# Reading a nanobody's interface with S-adenosylmethionine decarboxylase

The starting design is a 117-residue nanobody that sits against helices and a strand of its target, the S-adenosylmethionine decarboxylase proenzyme from Spirochaetia.

Target sequence: MEDPLGEHYIIELYECSHEILDNLEQVQTTLLDAADISGATIIDQRFHKFSPQGVSGVVVIAESHLSIHTWPELGYAALDLFTCSKDMDIQKALDLLKRVFKPGDVVVEYIQRGLMDPAYRKNQRLHQFRQATVTAGHQ

Starting nanobody: QVQLVESGGGLVQAGDSLRLSCAASGRTSDIRRMGWFRQAPGKERERVASILQRVGLIDYADSVKGRFTISRDNAKRTLYLQMNTLKPEDTAVYYCAATFINLRTYWGQGTQVTVSS

Predicted starting complex, target first:
Amino acid sequence: MEDPLGEHYIIELYECSHEILDNLEQVQTTLLDAADISGATIIDQRFHKFSPQGVSGVVVIAESHLSIHTWPELGYAALDLFTCSKDMDIQKALDLLKRVFKPGDVVVEYIQRGLMDPAYRKNQRLHQFRQATVTAGHQ
Amino acid sequence: QVQLVESGGGLVQAGDSLRLSCAASGRTSDIRRMGWFRQAPGKERERVASILQRVGLIDYADSVKGRFTISRDNAKRTLYLQMNTLKPEDTAVYYCAATFINLRTYWGQGTQVTVSS
């Protein structure tokens, strides 16, 4: 019961250059390369360039996925790396992301996914999703 | 389309060196990863060395680390494999491969390397 089904890395990249975050090919190539260097098996991918700016994308791996969404106007990128494999080298993926996006700051959170113990599920406060505040516009 | 043509294989003795070349022609701009693979008779094709084209990061199979060096000349669109201290176990057909952003992999026809005791 100590083994999760997967490990989830929530990655925040701050102070990146506008140019790199708005470049579809660079963002796409970087996630594909991160998957390769970490030892993932790439299955499929989908990337989209938004107007006026920004890129969103996902790389499907046999071990789960990598995803990204960029805000070039803020110099910020949100990534997640989800894997069911203990053999992947996440540090190599992180190092590549830093090398290409050259963030000023990086925050990484680690979350275990698929803990099947009923005691764990009863200890989680699902009502935290219910704390979202909806702010209506008054325009 | 991309075309990959390997050259430089041959018959050598244990301890010798060889340099393989892979000339790439056609549409090469979207190549993400290039590498060398080998297949001995009755065995599965295995990765020998690879390089990520944009960042230049290189990976080697454990069996060749310290003996083989992958390199490239982007102006000539050529990938190299310098193979030093060759062993009979290195005997195989060596293939050049290019993996594109669209996830397709193209292969050369291979070049034979035979290392006698």
């Amino acid at each position: 019961m100590e083994d999760p089904l997967g490990e989830h890395y929530i990655i925040e990249l701050y102070e990146c250059s506008h140019e790199i975050l708005d470049n579809l090919e660079q963002v796409q190539t970087t996630l594909l390369d991160a998957a390769d260097i970490s030892g993932a098996t790439i299955i499929d991918q989908r990337f989209h360039k938004f107007s006026p700016q920004g890129v969103s994308g996902v790389v499907v791996i046999a071990e789960s996925h990598l995803s990204i969404h960029t805000w070039p106007e803020l110099g910020y990128a949100a990534l997640d790396l989800f894997t069911c494999s203990k053999d992947m080298d996440i540090q190599k993926a992180l190092d590549l992301l830093k090398r290409v996006f050259k963030p000023g700051d990086v925050v990484v959170e680690y979350i275990q996914r698929g803990l099947m113990d009923p005691a764990y599920r009863k200890n989680q406060r699902l009502h935290q999703f219910r704390q979202a505040t909806v702010t209506a516009g008054h325009q | 389309q991309v075309q990959l043509v390997e050259s430089g294989g041959g018959l050598v003795q244990a301890g010798d060196s060889l340099r393989l070349s892979c000339a790439a022609s056609g549409r090469t701009s979207d190549i993400r990863r290039m590498g060398w693979f080998r297949q001995a008779p009755g065995k599965e094709r295995e990765r020998v060395a690879s390089i990520l084209q944009r960042v230049g990061l290189i990976d080697y199979a454990d069996s060749v680390k310290g003996r083989f060096t992958i390199s490239r000349d982007n102006a000539k669109r050529t990938l190299y494999l310098q193979m030093n201290t060759l062993k009979p176990e290195d005997t195989a057909v060596y293939y050049c491969a290019a993996t594109f952003i669209n996830l397709r992999t193209y292969w050369g026809q291979g070049t034979q390397v035979t290392v006698s005791s």

All structures and binding outcomes here are computed; none is measured in a laboratory. Numbering is sequential along each chain and follows no antibody scheme.

Each of the nanobody's binding loops (CDRs) takes part. In CDR1, R32 forms salt bridges with target D33 and D36, and binder R33 also pairs with target D36. In CDR2, L52 and R54 meet target D33, while V55 and L57 reach target R99. In CDR3, I101 rests against target E25 and Q28, and L103 lies among target L32, I42, D44 and Q45. This is the initial working design, and each mutant is built from, and compared with, the working design of the moment.

## V55I+L103V

If V55I+L103V were made, would binding suffer? Yes, predicted binding would suffer. The shorter valine at binder position 103 keeps target I42 but loses L32, D44 and Q45. Binder I55 retains the backbone hydrogen bond to target R99 and shifts its packing from target L96 to R99. Lost packing at 103 is a plausible cause, though neither substitution is tested alone. Neither is kept.

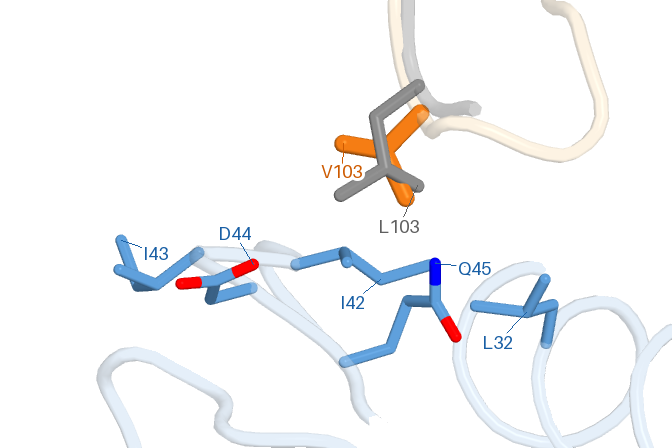
Binder L103V, with the old side chain in gray, the new one in orange, and target L32, I42, D44 and Q45 in blue. These views use one predicted model apiece and draw its polar contacts as dashes; some don't hold up in repeat predictions, and the text doesn't count them.

## L103Y

Is binding lower or higher after L103Y? Far lower, by prediction. Leucine fits among target L32, I42, D44 and Q45, whereas the tyrosine mutant cannot be placed reliably on the target. The aromatic ring may be too bulky for this site, and leucine stays.

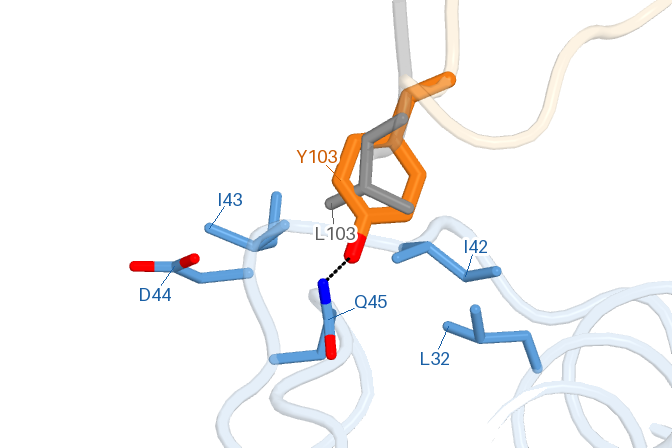
Binder L103Y beside target L32, I42, D44 and Q45.

## I101L

Is the I101L mutant a weaker or stronger partner for the target? Stronger, the prediction suggests. Leucine keeps isoleucine's contacts with target E25 and Q28 and adds T29, while its backbone hydrogen bond moves from target Q45 to Q28. Branching farther from the backbone may let it lie more snugly along the helix. I101L enters the working design.

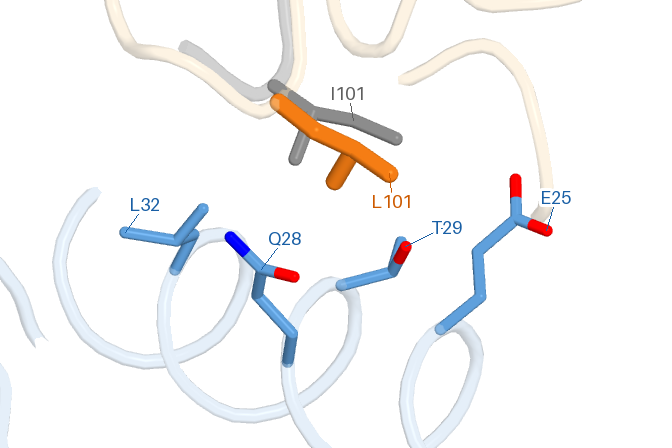
Binder I101L beside target E25, Q28, T29 and L32.

## L52K+R54K

Does L52K+R54K make a better, worse or equivalent binder? A far worse one, as modelled. Beforehand, binder L52 rests on target D33, while binder R54 forms a salt bridge with that aspartate and hydrogen bonds to target Q26 and T30. The mutant has no dependable placement. Lysine may fail to reproduce arginine's spread of hydrogen bonds, or suit position 52 poorly. The pair is dropped.

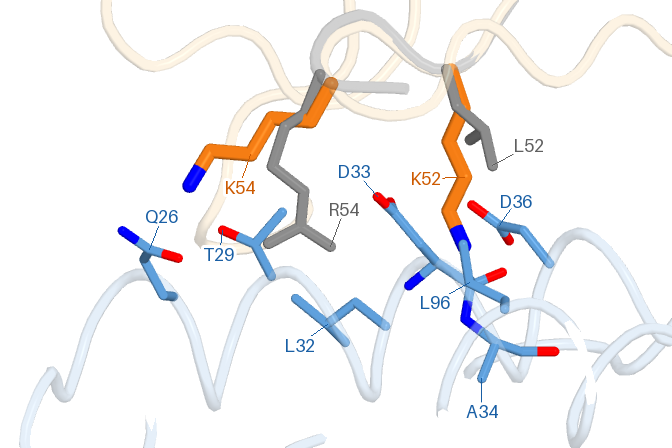
Binder L52K+R54K, laid onto the earlier pose, near target Q26, T29, D33 and D36.

## L57N+L103M

Would binding suffer with L57N+L103M? No, it is predicted to hold steady. Binder N57 still touches target I37 and adds a hydrogen bond to target R99. Binder M103 keeps target D44 and Q45 but loses L32 and I42. A gain may offset a loss, or both substitutions may simply be tolerated. The working design is unchanged.

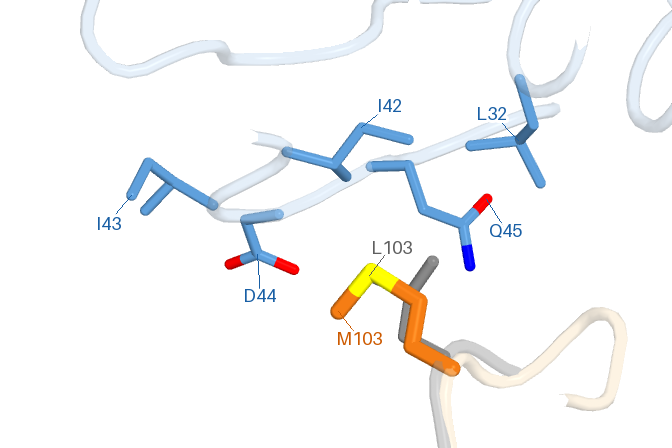
Binder L103M beside target L32, I42, D44 and Q45.

## N102S

Does N102S lower or raise binding? Neither; computed binding is essentially the same. Asparagine and serine alike only graze target Q45, which suggests that this side chain contributes little. Binder L101 loses its backbone hydrogen bond to target Q28 without evident cost. The nanobody keeps N102.

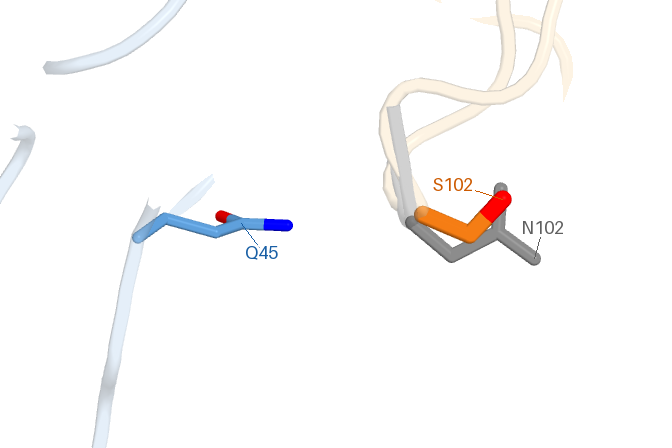
Binder N102S beside target Q45.

## L103D

Is the L103D mutant a weaker or stronger partner? Much weaker, according to the prediction. Leucine's packing against target L32, I42, D44 and Q45 gives way to glancing contact with I42 and Q45. A short, charged side chain probably suits this partly hydrophobic patch poorly, especially near acidic target D44. Leucine is retained.

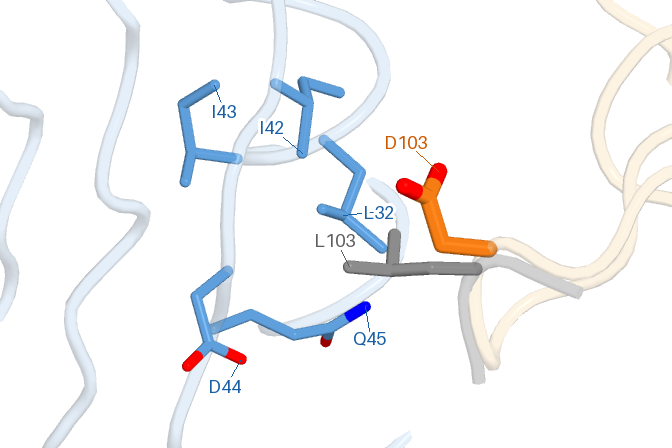
Binder L103D with target L32, I42, D44 and Q45.

## L101A

How does L101A rate: better, worse or equivalent? Far worse in predicted binding. Alanine keeps the packing and backbone hydrogen bond with target Q28 but no longer reaches E25 or T29. Other contacts go too, including that of binder L103 with target L32. Leucine's bulk may therefore help seat the wider interface, and L101 stays in the working design.

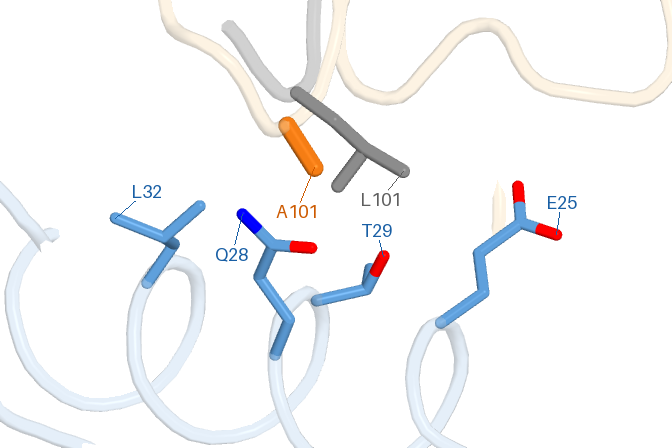
Binder L101A with target E25, Q28, T29 and L32.

## R32V

If R32V were made, would binding suffer? Yes, it is expected to suffer greatly. Binder R32 lies against target T29, L32 and D33 and forms salt bridges with D33 and D36, while the valine mutant finds no trustworthy pose. Valine presumably lacks the reach and charge that this acidic patch favors. Arginine remains.

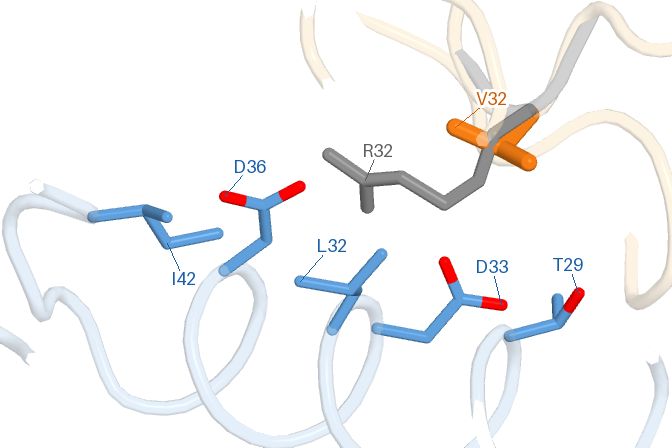
Binder R32V, laid onto the earlier pose, near target L32, D33 and D36.

## L101R+L103G

Is binding lower or higher after L101R+L103G? Much lower, as computed. Binder R101 gains a salt bridge with target E25 but loses contact with T29. Glycine at 103 gives up leucine's packing and merely brushes target Q45. The new charge pair apparently cannot make up for the losses, though each substitution's share is unknown. Both are discarded.

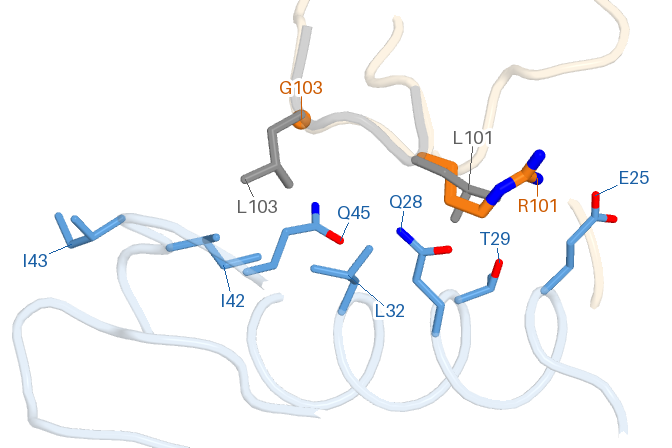
Binder L101R+L103G near target E25, Q28, L32, I42 and Q45.

## L52Y

Does L52Y make the nanobody a weaker or stronger partner? Stronger, by prediction. Leucine touches only target D33, whereas tyrosine spans D33, D36 and I37 and hydrogen bonds to the I37 backbone. A broad ring with a polar tip seems well matched to this stretch of helix. Nearby, binder R54 gains a salt bridge with target E25 and loses its hydrogen bond to target T30, and binder R32 sheds some packing. L52Y joins I101L in the working design.

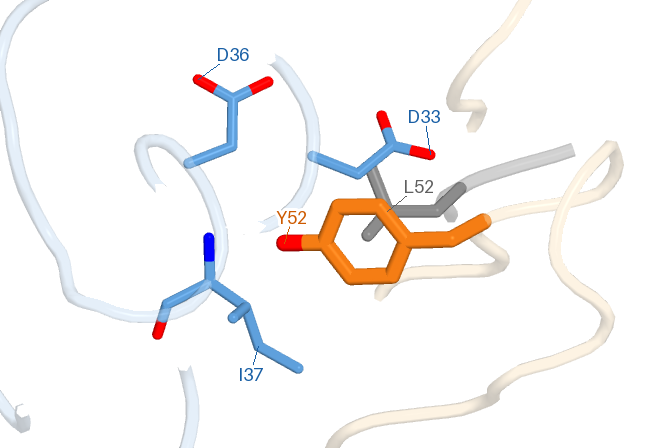
Binder L52Y beside target D33, D36 and I37.

## Y52G+L103I

Is the Y52G+L103I mutant a better, worse or equivalent binder? It is predicted to be far worse. Glycine loses tyrosine's hold on target D33, D36 and I37, and binder R33 switches its salt bridge from target D36 to D33. Isoleucine at 103 touches the same residues as leucine. The contacts point toward the missing ring, although a cost from L103I cannot be excluded. Neither is carried forward.

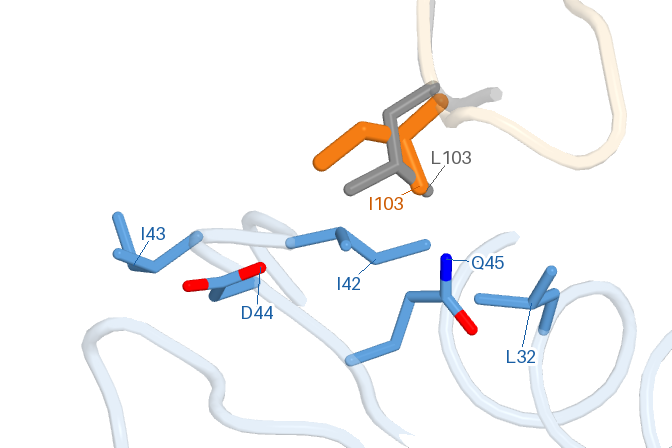
Binder L103I beside target L32, I42, D44 and Q45.

## Y52W+L101Y

Would binding suffer with Y52W+L101Y? Yes, modelled binding falls sharply. Binder W52 gains a hydrogen bond to target D36 but loses the D33 contact and the bond to the I37 backbone. Binder Y101 leaves target E25 and hydrogen bonds to target D33, which loses its salt bridge with binder R32. The larger rings may disturb that charged network, separately or together. The working design stands.

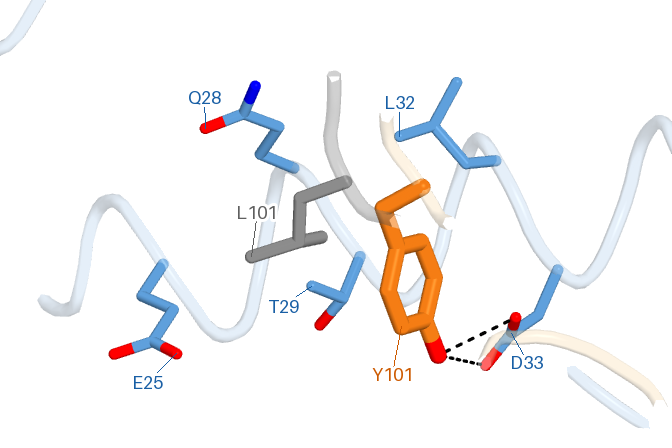
Binder L101Y near target E25, T29, L32 and D33.

## R33K

Is binding lower or higher after R33K? Neither; the prediction is about the same. Lysine, like arginine, leans on target D36 and forms a salt bridge with it, so either long, positive side chain seems sufficient. Contacts shift elsewhere with no clear net effect, and the nanobody keeps R33.

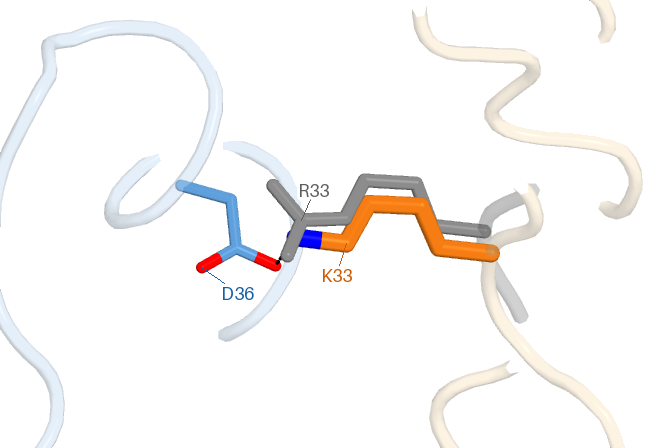
Binder R33K beside target D36.

## L57I

Is the L57I mutant a weaker or stronger partner? Apparently neither, as modelled. Isoleucine keeps leucine's contacts with target L96 and R99 but loses I37, and binder V55 loses its backbone hydrogen bond to target R99. This part of the interface seems forgiving. The substitution is not adopted.

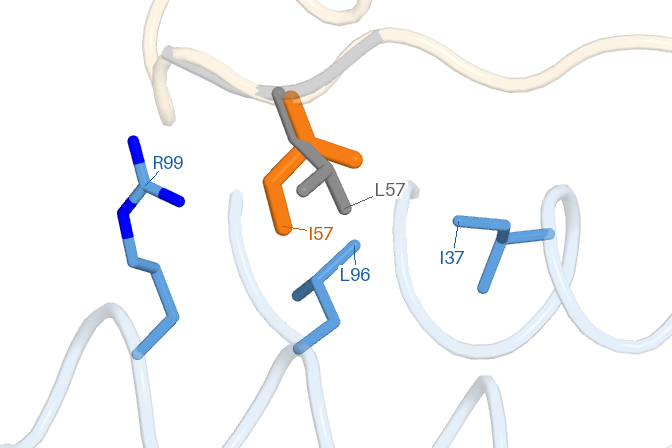
Binder L57I beside target I37, L96 and R99.

## I31V+R33K

How does I31V+R33K rate: better, worse or equivalent? Equivalent in computed binding. Binder position 31 makes no lasting target contact with either side chain, and lysine at 33 again preserves the salt bridge with target D36. Some packing against target I37 and K92 disappears without apparent penalty. The working design stays as it is.

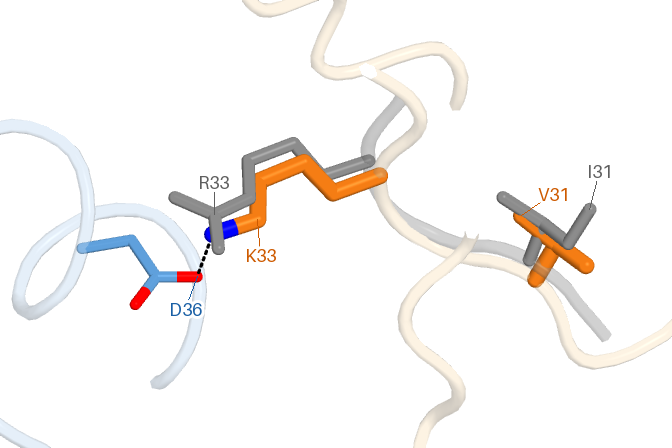
Binder I31V+R33K with target D36.

## R32W

If R32W were made, would binding suffer? Yes, severely, the prediction says. Arginine touches target L32 and pairs with D33 and D36, but no reliable pose emerges with tryptophan. Taken with R32V, this suggests that hydrophobic side chains, small or large, cannot replace the flexible, positive one. Arginine is kept.

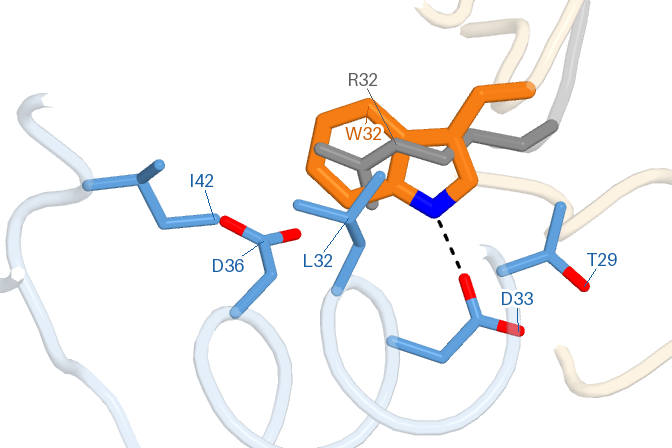
Binder R32W, laid onto the earlier pose, near target L32, D33 and D36.

## T99N+F100D

Is binding lower or higher after T99N+F100D? Higher, by prediction. Neither original residue contacts the target consistently; afterward, binder N99 only skims target D36, and binder D100 remains unengaged. Elsewhere, binder L101 regains its backbone hydrogen bond to target Q28, and binder L57 loses target I37. These contacts do not clearly explain the gain. Both substitutions enter the working design.

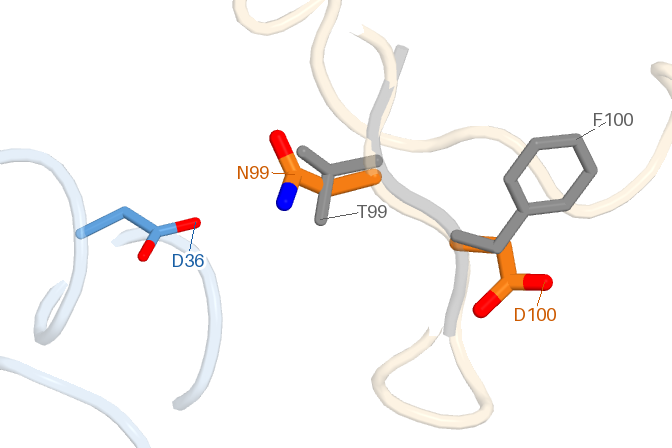
Binder T99N+F100D with target D36.

## The resulting design

The best design overall carries L52Y+T99N+F100D+I101L and is predicted to bind far better than the starting nanobody, with a confidently modelled interface.

Final sequence: QVQLVESGGGLVQAGDSLRLSCAASGRTSDIRRMGWFRQAPGKERERVASIYQRVGLIDYADSVKGRFTISRDNAKRTLYLQMNTLKPEDTAVYYCAANDLNLRTYWGQGTQVTVSS

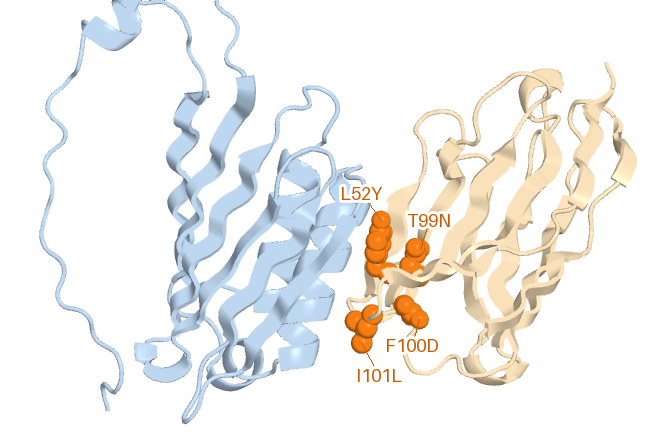
The whole final complex, with the target in pale blue, the binder in pale orange, and side chains that differ from the start as orange spheres.

## What this target wants from a binder

The predictions favor positive charge facing target D33 and D36: arginine at binder position 32, and arginine or lysine at 33. Beside them, they favor tyrosine at 52, which covers the helix and hydrogen bonds to the backbone of target I37.

In CDR3, they favor medium-sized hydrophobic side chains. Leucine at 101 lies along target E25, Q28 and T29, and leucine at 103 covers the patch around target L32 and I42, where methionine is tolerated alongside L57N. Binder N99 and D100 are favored as a pair, for unclear reasons. Binder positions 31, 57 and 102 accept the substitutions tried.

The predictions argue against valine or tryptophan at binder position 32, alanine at 101, and tyrosine or aspartate at 103. On the less direct evidence of paired substitutions, they also discourage lysines at 52 and 54, larger aromatics at 52 and 101, glycine at 52, and shrinking 103 to valine or glycine.